Target, the putative bacterial ribosomal N-acetyltransferase YdaF: MEIDTDIRLNSKRCSLRYIEESDIPYIFSASRYEGFTDGMLWSPPESEMQLVEPFKNNVKAWREGKGYCFTIETIEKADFLGRITIRKTDALGVWDIGFWIHPEHQGNGYMSEAVQLIIEFGFTQLKANAIQACYALWNKASQSVLRNNGFEFVKYLPEGFLKNGKWVEENLVELIAKKWLENTEQVQAMDAKRPHQWCKC

Starting binder, a 113-residue nanobody: QVQLQESGGGLVQAGGSLRLSCAASGNIFGFNYMGWYRQAPGKEREFVAAIDNEGSTLYADSVKGRFTISRDNAKNTVYLQMNSLKPEDTAVYYCASGRRLYWGQGTQVTVSS

Co-folded model of the target and the binder:
Amino acid sequence: MEIDTDIRLNSKRCSLRYIEESDIPYIFSASRYEGFTDGMLWSPPESEMQLVEPFKNNVKAWREGKGYCFTIETIEKADFLGRITIRKTDALGVWDIGFWIHPEHQGNGYMSEAVQLIIEFGFTQLKANAIQACYALWNKASQSVLRNNGFEFVKYLPEGFLKNGKWVEENLVELIAKKWLENTEQVQAMDAKRPHQWCKC
Amino acid sequence: QVQLQESGGGLVQAGGSLRLSCAASGNIFGFNYMGWYRQAPGKEREFVAAIDNEGSTLYADSVKGRFTISRDNAKNTVYLQMNSLKPEDTAVYYCASGRRLYWGQGTQVTVSS
């Protein structure tokens, strides 16, 4: 299976698109906010130059089919909102997602829209059997977004990752393809039974 | 897939030294840390030391001052220098990496009195 770099995944307000080097200043800008990366595997770069190698790594991962990193932007003006990535794990058919929204755009529901898009992409185009995510125990926003998108608790990770010489504790959550299909069929059945809500005059 | 391969175990007298190595290969994209755990016969596996991608370290209290963890990012390899070894350090030492703790096969360290 090959995923074209011209792909776009669209919700009502968001578009997921292939990464570009012009995104680097916005990624750097987000990293300047105190505490932004505390729940993430990466640390604030000292300069935009340090983001070039991660960019190249994401390009390579996409080409090899191992991971798909998207920029999240608004549909109307293409404003940069954040990043969302889906990557293969060592377990066959199991993919992992990670995401963030630029602090200036947080609290507007963009993360939930982006997560919904990546879930559909993972199950329908990557043919994932399951999609997993981790979040730091204190990260209530990510917990809520994942729970509201149907992710269920799998296990507690007391040694989730190391940050500044200390363990960050995480929860592992998962959405199984069967559960996602059932939820989608229920929503589609409900929509099919509703009358047209808009006048066609 | 991720593969972790330990080496450098063996038999050593108390007070001696060993250096363990762990090489990571496969899909290591997104790994934050590599580290060492150990399991003595009849005991649960316990944390020994970890080092993250930026060189920050954490040690179990029982090994502080005696063990040193280091890494070679170019080789995706982590080392554990074990000095002043005690019989209580006898265990199978496992390399671990990543958010969900991928494990190596283990290497035996035996410290004779």
């Amino acid at each position: 299976m090959e995923i074209d770099t011209d792909i776009r995944l669209n919700s009502k307000r968001c578009s997921l698109r292939y990464i570009e080097e012009s995104d680097i200043p916005y990624i750097f800008s987000a990293s300047r906010y105190e505490g932004f990366t505390d729940g993430m595997l990466w640390s604030p770069p000292e300069s935009e130059m340090q983001l070039v190698e991660p960019f190249k790594n994401n390009v390579k991962a996409w080409r090899e089919g191992k991971g798909y990193c998207f920029t999240i932007e608004t549909i109307e003006k293409a404003d940069f909102l954040g990043r969302i990535t889906i990557r293969k794990t060592d377990a066959l058919g199991v993919w992992d997602i990670g995401f963030w929204i630029h602090p200036e755009h947080q609290g507007n529901g963009y993360m939930s829209e982006a997560v919904q898009l990546i879930i559909e992409f993972g199950f329908t185009q990557l043919k994932a059997n399951a999609i997993q995510a981790c979040y730091a125990l204190w990260n209530k926003a990510s917990q809520s977004v994942l729970r509201n998108n149907g992710f269920e608790f799998v296990k507690y990770l007391p040694e989730g990752f190391l940050k500044n010489g200390k363990w960050v504790e995480e929860n592992l959550v998962e959405l199984i393809a069967k559960k996602w299909l059932e939820n989608t069929e229920q929503v589609q059945a409900m929509d099919a039974k509703r009358p047209h809500q808009w006048c066609k005059c | 897939q991720v593969q972790l391969q330990e080496s450098g175990g063996g038999l050593v007298q108390a007070g001696g030294s060993l250096r363990l190595s762990c090489a990571a290969s496969g899909n290591i994209f997104g790994f934050n840390y590599m580290g060492w755990y150990r399991q003595a016969p009849g005991k649960e596996r316990e944390f020994v030391a970890a080092i993250d991608n930026e060189g920050s370290t954490l040690y179990a209290d029982s090994v502080k001052g005696r063990f040193t963890i280091s890494r070679d990012n170019a080789k995706n390899t982590v080392y554990l220098q074990m000095n002043s070894l005690k019989p209580e350090d006898t265990a199978v030492y496992y390399c671990a990496s990543g958010r969900r703790l991928y494990w190596g096969q283990g290497t035996q360290v035996t410290v004779s009195s």

The site centered on the target's strands and loops from Leu157 to Glu170, flanked by Leu41, Ser43 and the Arg87–Asp90 stretch. Both chains are numbered sequentially, without an antibody scheme, and all mutations were in the binder. Binding was never measured: every structure and outcome here came from prediction.

Relative to the starting design, S56T in trial 1 was predicted to disfavor complex formation. Ser56 in CDR2 had hydrogen-bonded to the backbone of target Gly165, whereas threonine only grazed it, and binder Glu54 lost its bond to target Ser43. The extra methyl may have kept the hydroxyl out of position.

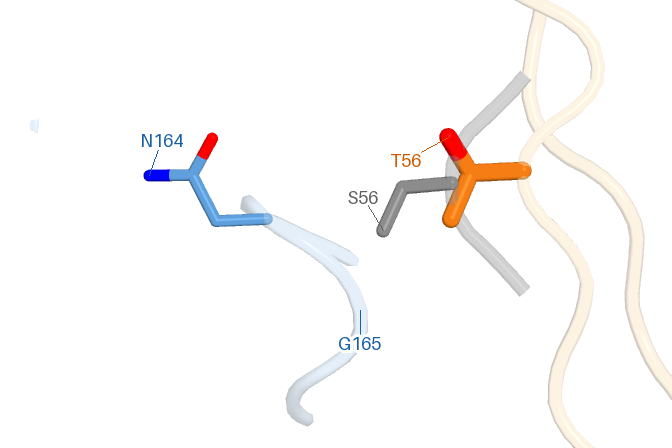
S56T beside target Asn164 and Gly165, with the old side chain gray, the new one orange and target residues blue. Only one of the repeated predictions is pictured each time, with dashes for its possible hydrogen bonds; the text goes by what most predictions agree on, which may be fewer bonds.

In trial 2, the binder bearing Y33T was predicted to stick better than the starting design and became the running best. Tyr33 in CDR1 had bonded to the target's Glu159 backbone and lain against Phe161, Leu162 and Trp167. Threonine kept the Leu162 and Trp167 contacts and bonded to the Leu162 backbone, as binder Asn32 had previously. Binder Arg99 also reached target Leu157 and Gly160, suggesting that the smaller residue allowed closer seating.

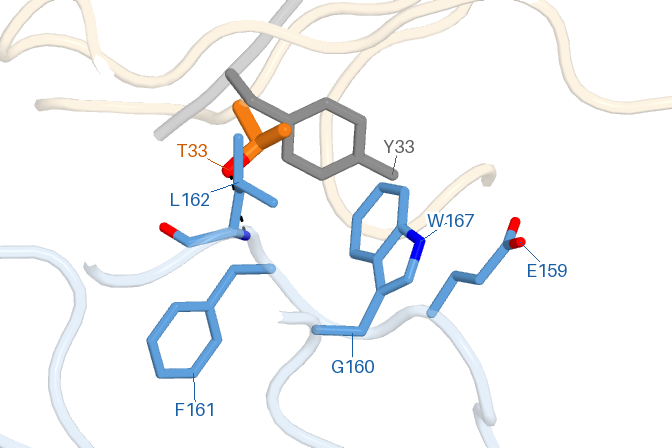
Y33T with target Glu159, Gly160, Phe161, Leu162 and Trp167.

T33I/R100K/Y102F, placed in the running best for trial 3, shifted predicted binding very unfavorably. No reliable complex emerged. Isoleucine lacks the hydroxyl with which Thr33 could bond to target Leu162, but the effects of the three mutations could not be separated.

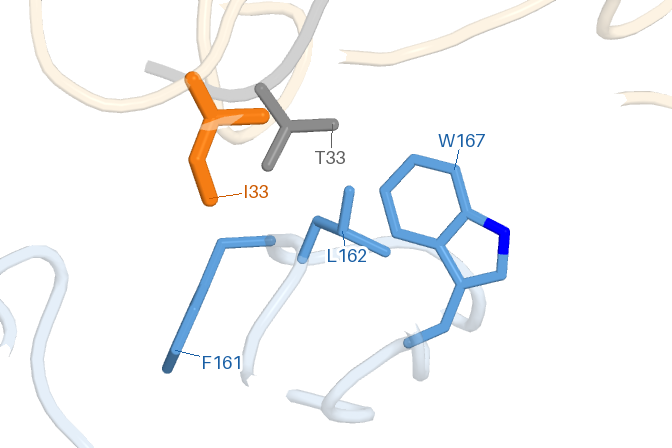
T33I near target Phe161, Leu162 and Trp167.

Relative to the running best, D52G in trial 4 favored complex formation in the model and was carried forward. Asp52 in CDR2 had rested on target Leu162, which glycine hardly reached. However, binder Glu54 and Ser56 both gained hydrogen bonds to the target's Asn164 backbone, perhaps because glycine let the loop settle differently.

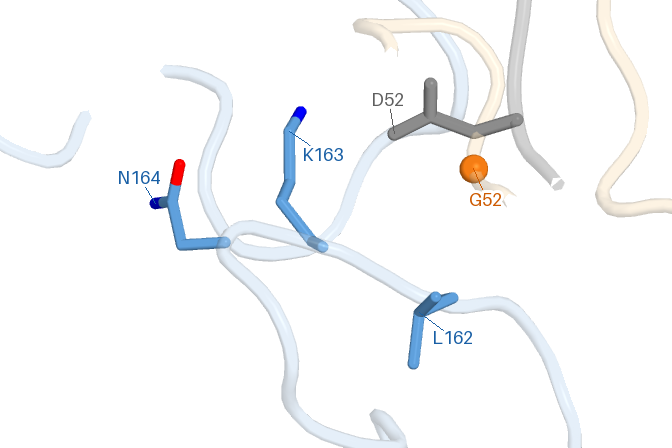
D52G beside target Leu162, Lys163 and Asn164.

The binder bearing S56N, in trial 5, was expected to stick less well than the running best. Serine had bonded to the backbone of target Asn164 and Gly165. Asparagine bonded to Leu162 instead, and binder Glu54 switched from target Asn164 to Ser43. This turn of the target apparently suited serine's small hydroxyl side chain.

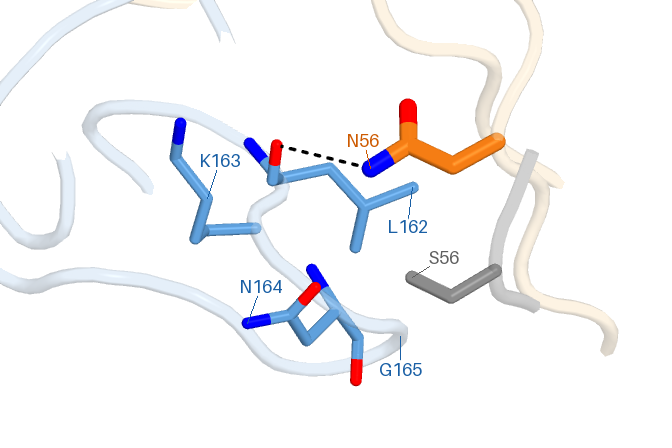
S56N alongside target Leu162 through Gly165.

Introducing R99F in trial 6 gave a large unfavorable shift in predicted binding. Phenylalanine retained this CDR3 position's packing against target Cys134, Leu157 and Gly160. It lost the salt bridge to Glu170 and the backbone bonds to Glu159 and Gly160, so nonpolar contact alone seemed insufficient.

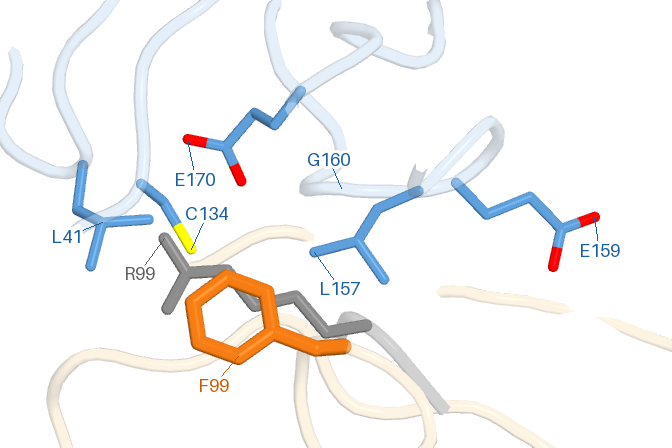
R99F among target Cys134, Leu157, Glu159, Gly160 and Glu170.

In trial 7, A50Y strongly disfavored the modelled complex relative to the running best, leaving no dependable placement. Ala50 in CDR2 had sat directly against target Trp167, where there was probably no room for a ring.

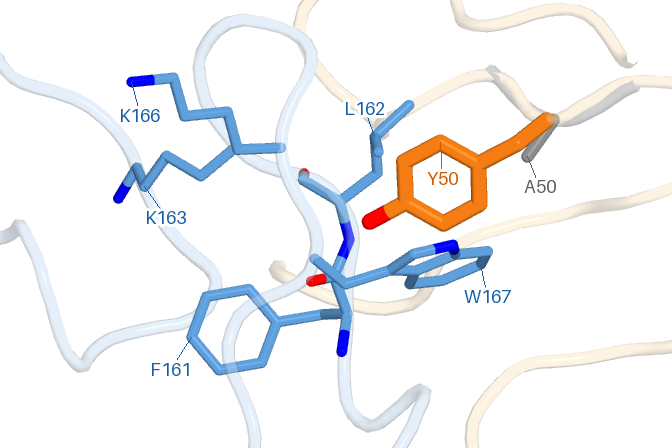
A50Y overlaid on the earlier design's pose, near target Leu162 and Trp167.

With G52M, in trial 8, the binder was predicted to stick far worse than the running best. It could not be positioned with confidence. Gly52 had lain just off target Leu162, and methionine's long side chain may have crowded that loop.

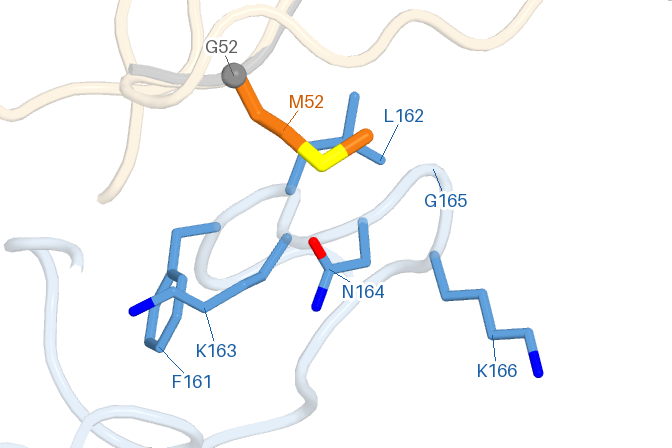
G52M overlaid on the earlier design's pose, beside target Phe161 through Lys166.

N53F/E54K/L58F, placed in the running best for trial 9, sharply worsened computed binding and yielded no trustworthy structure. The set reversed the charge of Glu54, which had bonded to target Asn164, and enlarged Leu58, which had packed against target Leu162 and Trp167. No single mutation could be blamed.

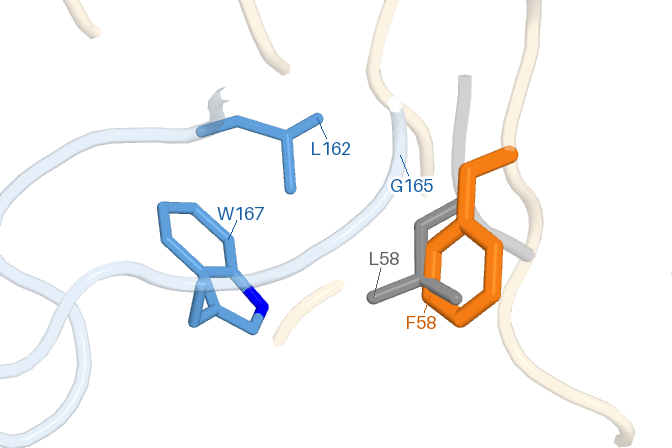
L58F near target Leu162, Gly165 and Trp167.

Relative to the running best, N53W in trial 10 was predicted to disfavor complex formation. Asn53 in CDR2 had only brushed target Leu41, and tryptophan found no lasting partner. The binder shifted, losing the contact of its Val2 with target Asp90 and the bond from its Ser56 to target Asn164, possibly to accommodate the ring.

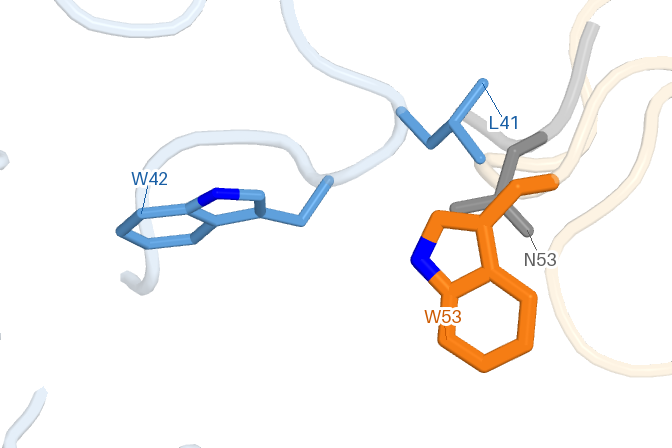
N53W near target Leu41 and Trp42.

The binder bearing L58I, in trial 11, stuck far worse than the running best in the prediction. Leu58 in CDR2 had touched both target Leu162 and Trp167, but isoleucine kept only Leu162. Since the two are isomers, side-chain shape probably mattered.

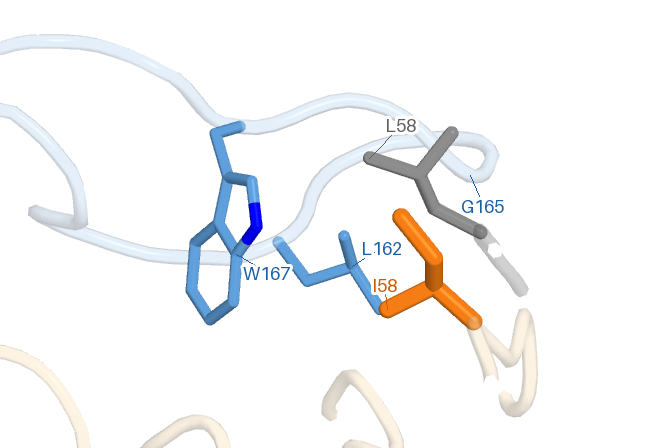
L58I with target Leu162, Gly165 and Trp167.

L58V, tried in the running best in trial 12, moved predicted binding unfavorably. Valine kept both of leucine's packing partners, but binder Ser56 lost its bond to target Asn164. Like isoleucine, valine branches next to the backbone, which may have fitted this position poorly. The contacts did not fully explain why isoleucine fared worse.

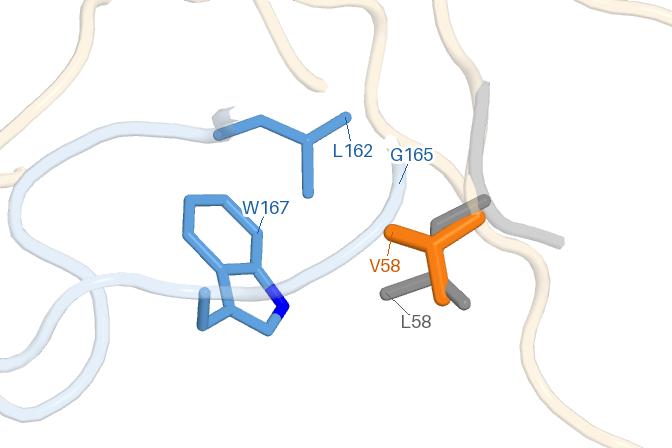
L58V with target Leu162, Gly165 and Trp167.

In trial 13, G52W/E54L/L58N strongly disfavored predicted complex formation relative to the running best. No credible arrangement was found. Bulk beside target Leu162, loss of the polar group facing Asn164, and a polar residue against Trp167 could each have contributed.

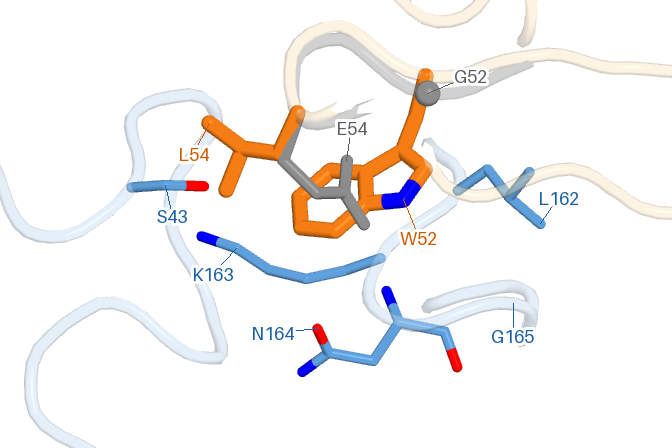
E54L and G52W overlaid on the earlier design's pose, near target Ser43 and Leu162 through Gly165.

The binder bearing R99L, in trial 14, was predicted to stick worse than the running best. Leucine held none of arginine's contacts steadily and, like phenylalanine, could not pair with target Glu170. The contacts did not explain why its penalty was smaller than phenylalanine's.

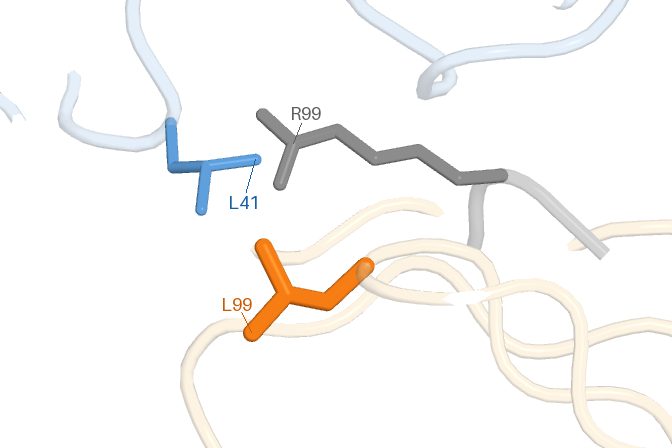
R99L near target Leu41, with the old binder overlaid on the new pose.

F29Y/G98T/R100K, placed in the running best for trial 15, shifted predicted binding favorably, and all three were carried forward. In CDR1, Tyr29 packed against target Arg87, whereas Phe29 had by then lacked a stable partner. In CDR3, Thr98 lightly touched target Leu41, Gly160 and Phe161, while Lys100 kept arginine's salt bridge to target Glu159 and added packing there. Binder Asn32 also gained contact with target Leu41, although binder Arg99 lost its backbone bond to Glu159. Extra packing may have explained the gain, but no mutation was tested alone.

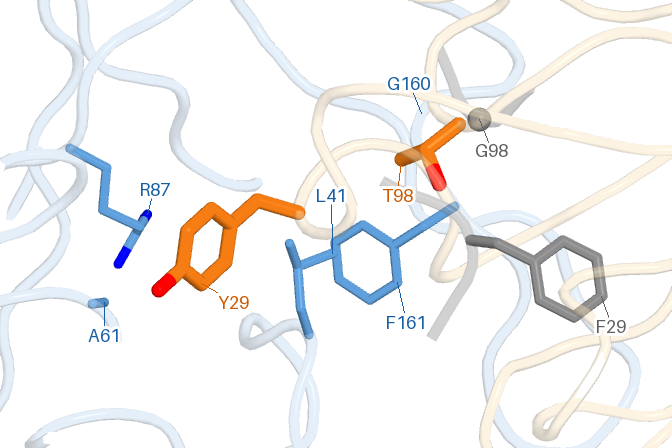
F29Y and G98T near target Leu41, Arg87, Gly160 and Phe161, with the old binder overlaid on the new pose.

Relative to the running best, G52D in trial 16 left modelled complex formation about unchanged, and glycine was retained. Aspartate again rested on target Leu162, and binder Glu54 touched target Ser43, while the bonds from binder Glu54 and Ser56 to target Asn164 disappeared. Glycine's earlier advantage therefore seemed to depend on the rest of the sequence.

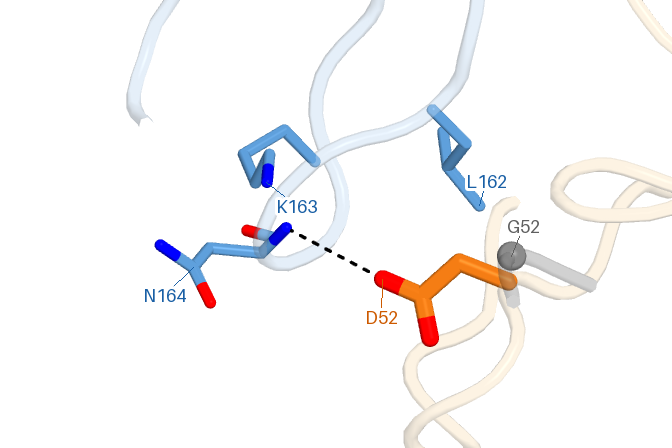
G52D beside target Leu162, Lys163 and Asn164.

With N27G/E54F/R99G, in trial 17, the binder was expected to stick far worse than the running best. Its placement was unresolved. Asn27 in CDR1 had only skimmed target Lys88 through Asp90, but the set also removed the side chains that had bonded to target Asn164 and Glu170. Those losses were plausible causes, though neither was isolated.

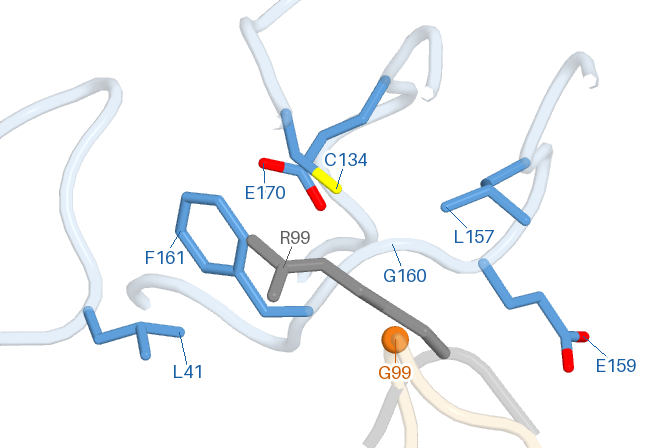
R99G among target Cys134, Leu157, Gly160 and Glu170.

N53K, placed in the running best for trial 18, left predicted binding roughly where it was and was not kept. Asparagine's faint contact with target Leu41 gave way to no persistent contact. Flexible lysine could presumably point into solvent more easily than tryptophan.

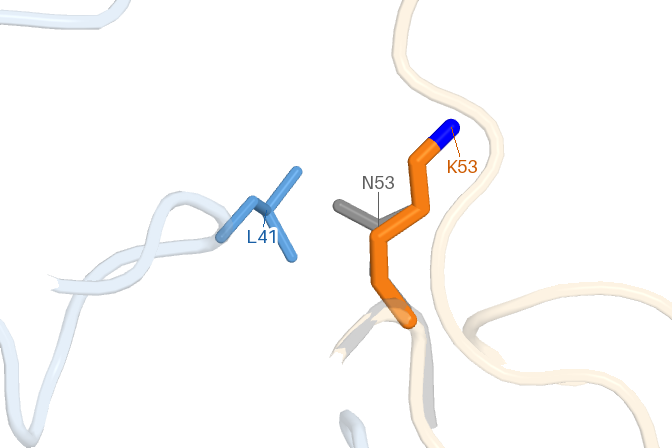
N53K near target Leu41.

The best design overall came from trial 15 and carried F29Y/Y33T/D52G/G98T/R100K. It was predicted to bind far better than the starting design, with a confidently modelled interface.

Final binder: QVQLQESGGGLVQAGGSLRLSCAASGNIYGFNTMGWYRQAPGKEREFVAAIGNEGSTLYADSVKGRFTISRDNAKNTVYLQMNSLKPEDTAVYYCASTRKLYWGQGTQVTVSS

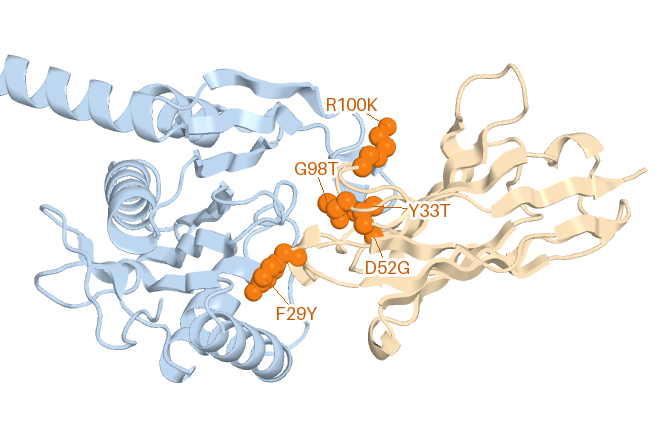
The whole final complex, with the target pale blue, the binder pale orange and the side chains that differ from the start as orange spheres.

The predictions favored a close fit around target Leu162 and Trp167, with threonine at binder position 33, alanine at 50 and leucine at 58, alongside framework Phe47. Position 52 accepted glycine or, in the final background, aspartate. Binder Ser56, supported by Glu54, supplied hydrogen bonds to the backbone of the target's Asn164–Gly165 turn.

The target's acidic residues were best met by positive side chains in CDR3: Arg99 for Glu170, and lysine or arginine at 100 for Glu159. Tyr29 against target Arg87 and Thr98 near target Phe161 were favored only as part of a set. The predictions argued against bulk at binder positions 50 and 52, tryptophan at 53, threonine or asparagine at 56, isoleucine or valine at 58, and hydrophobic replacements for Arg99.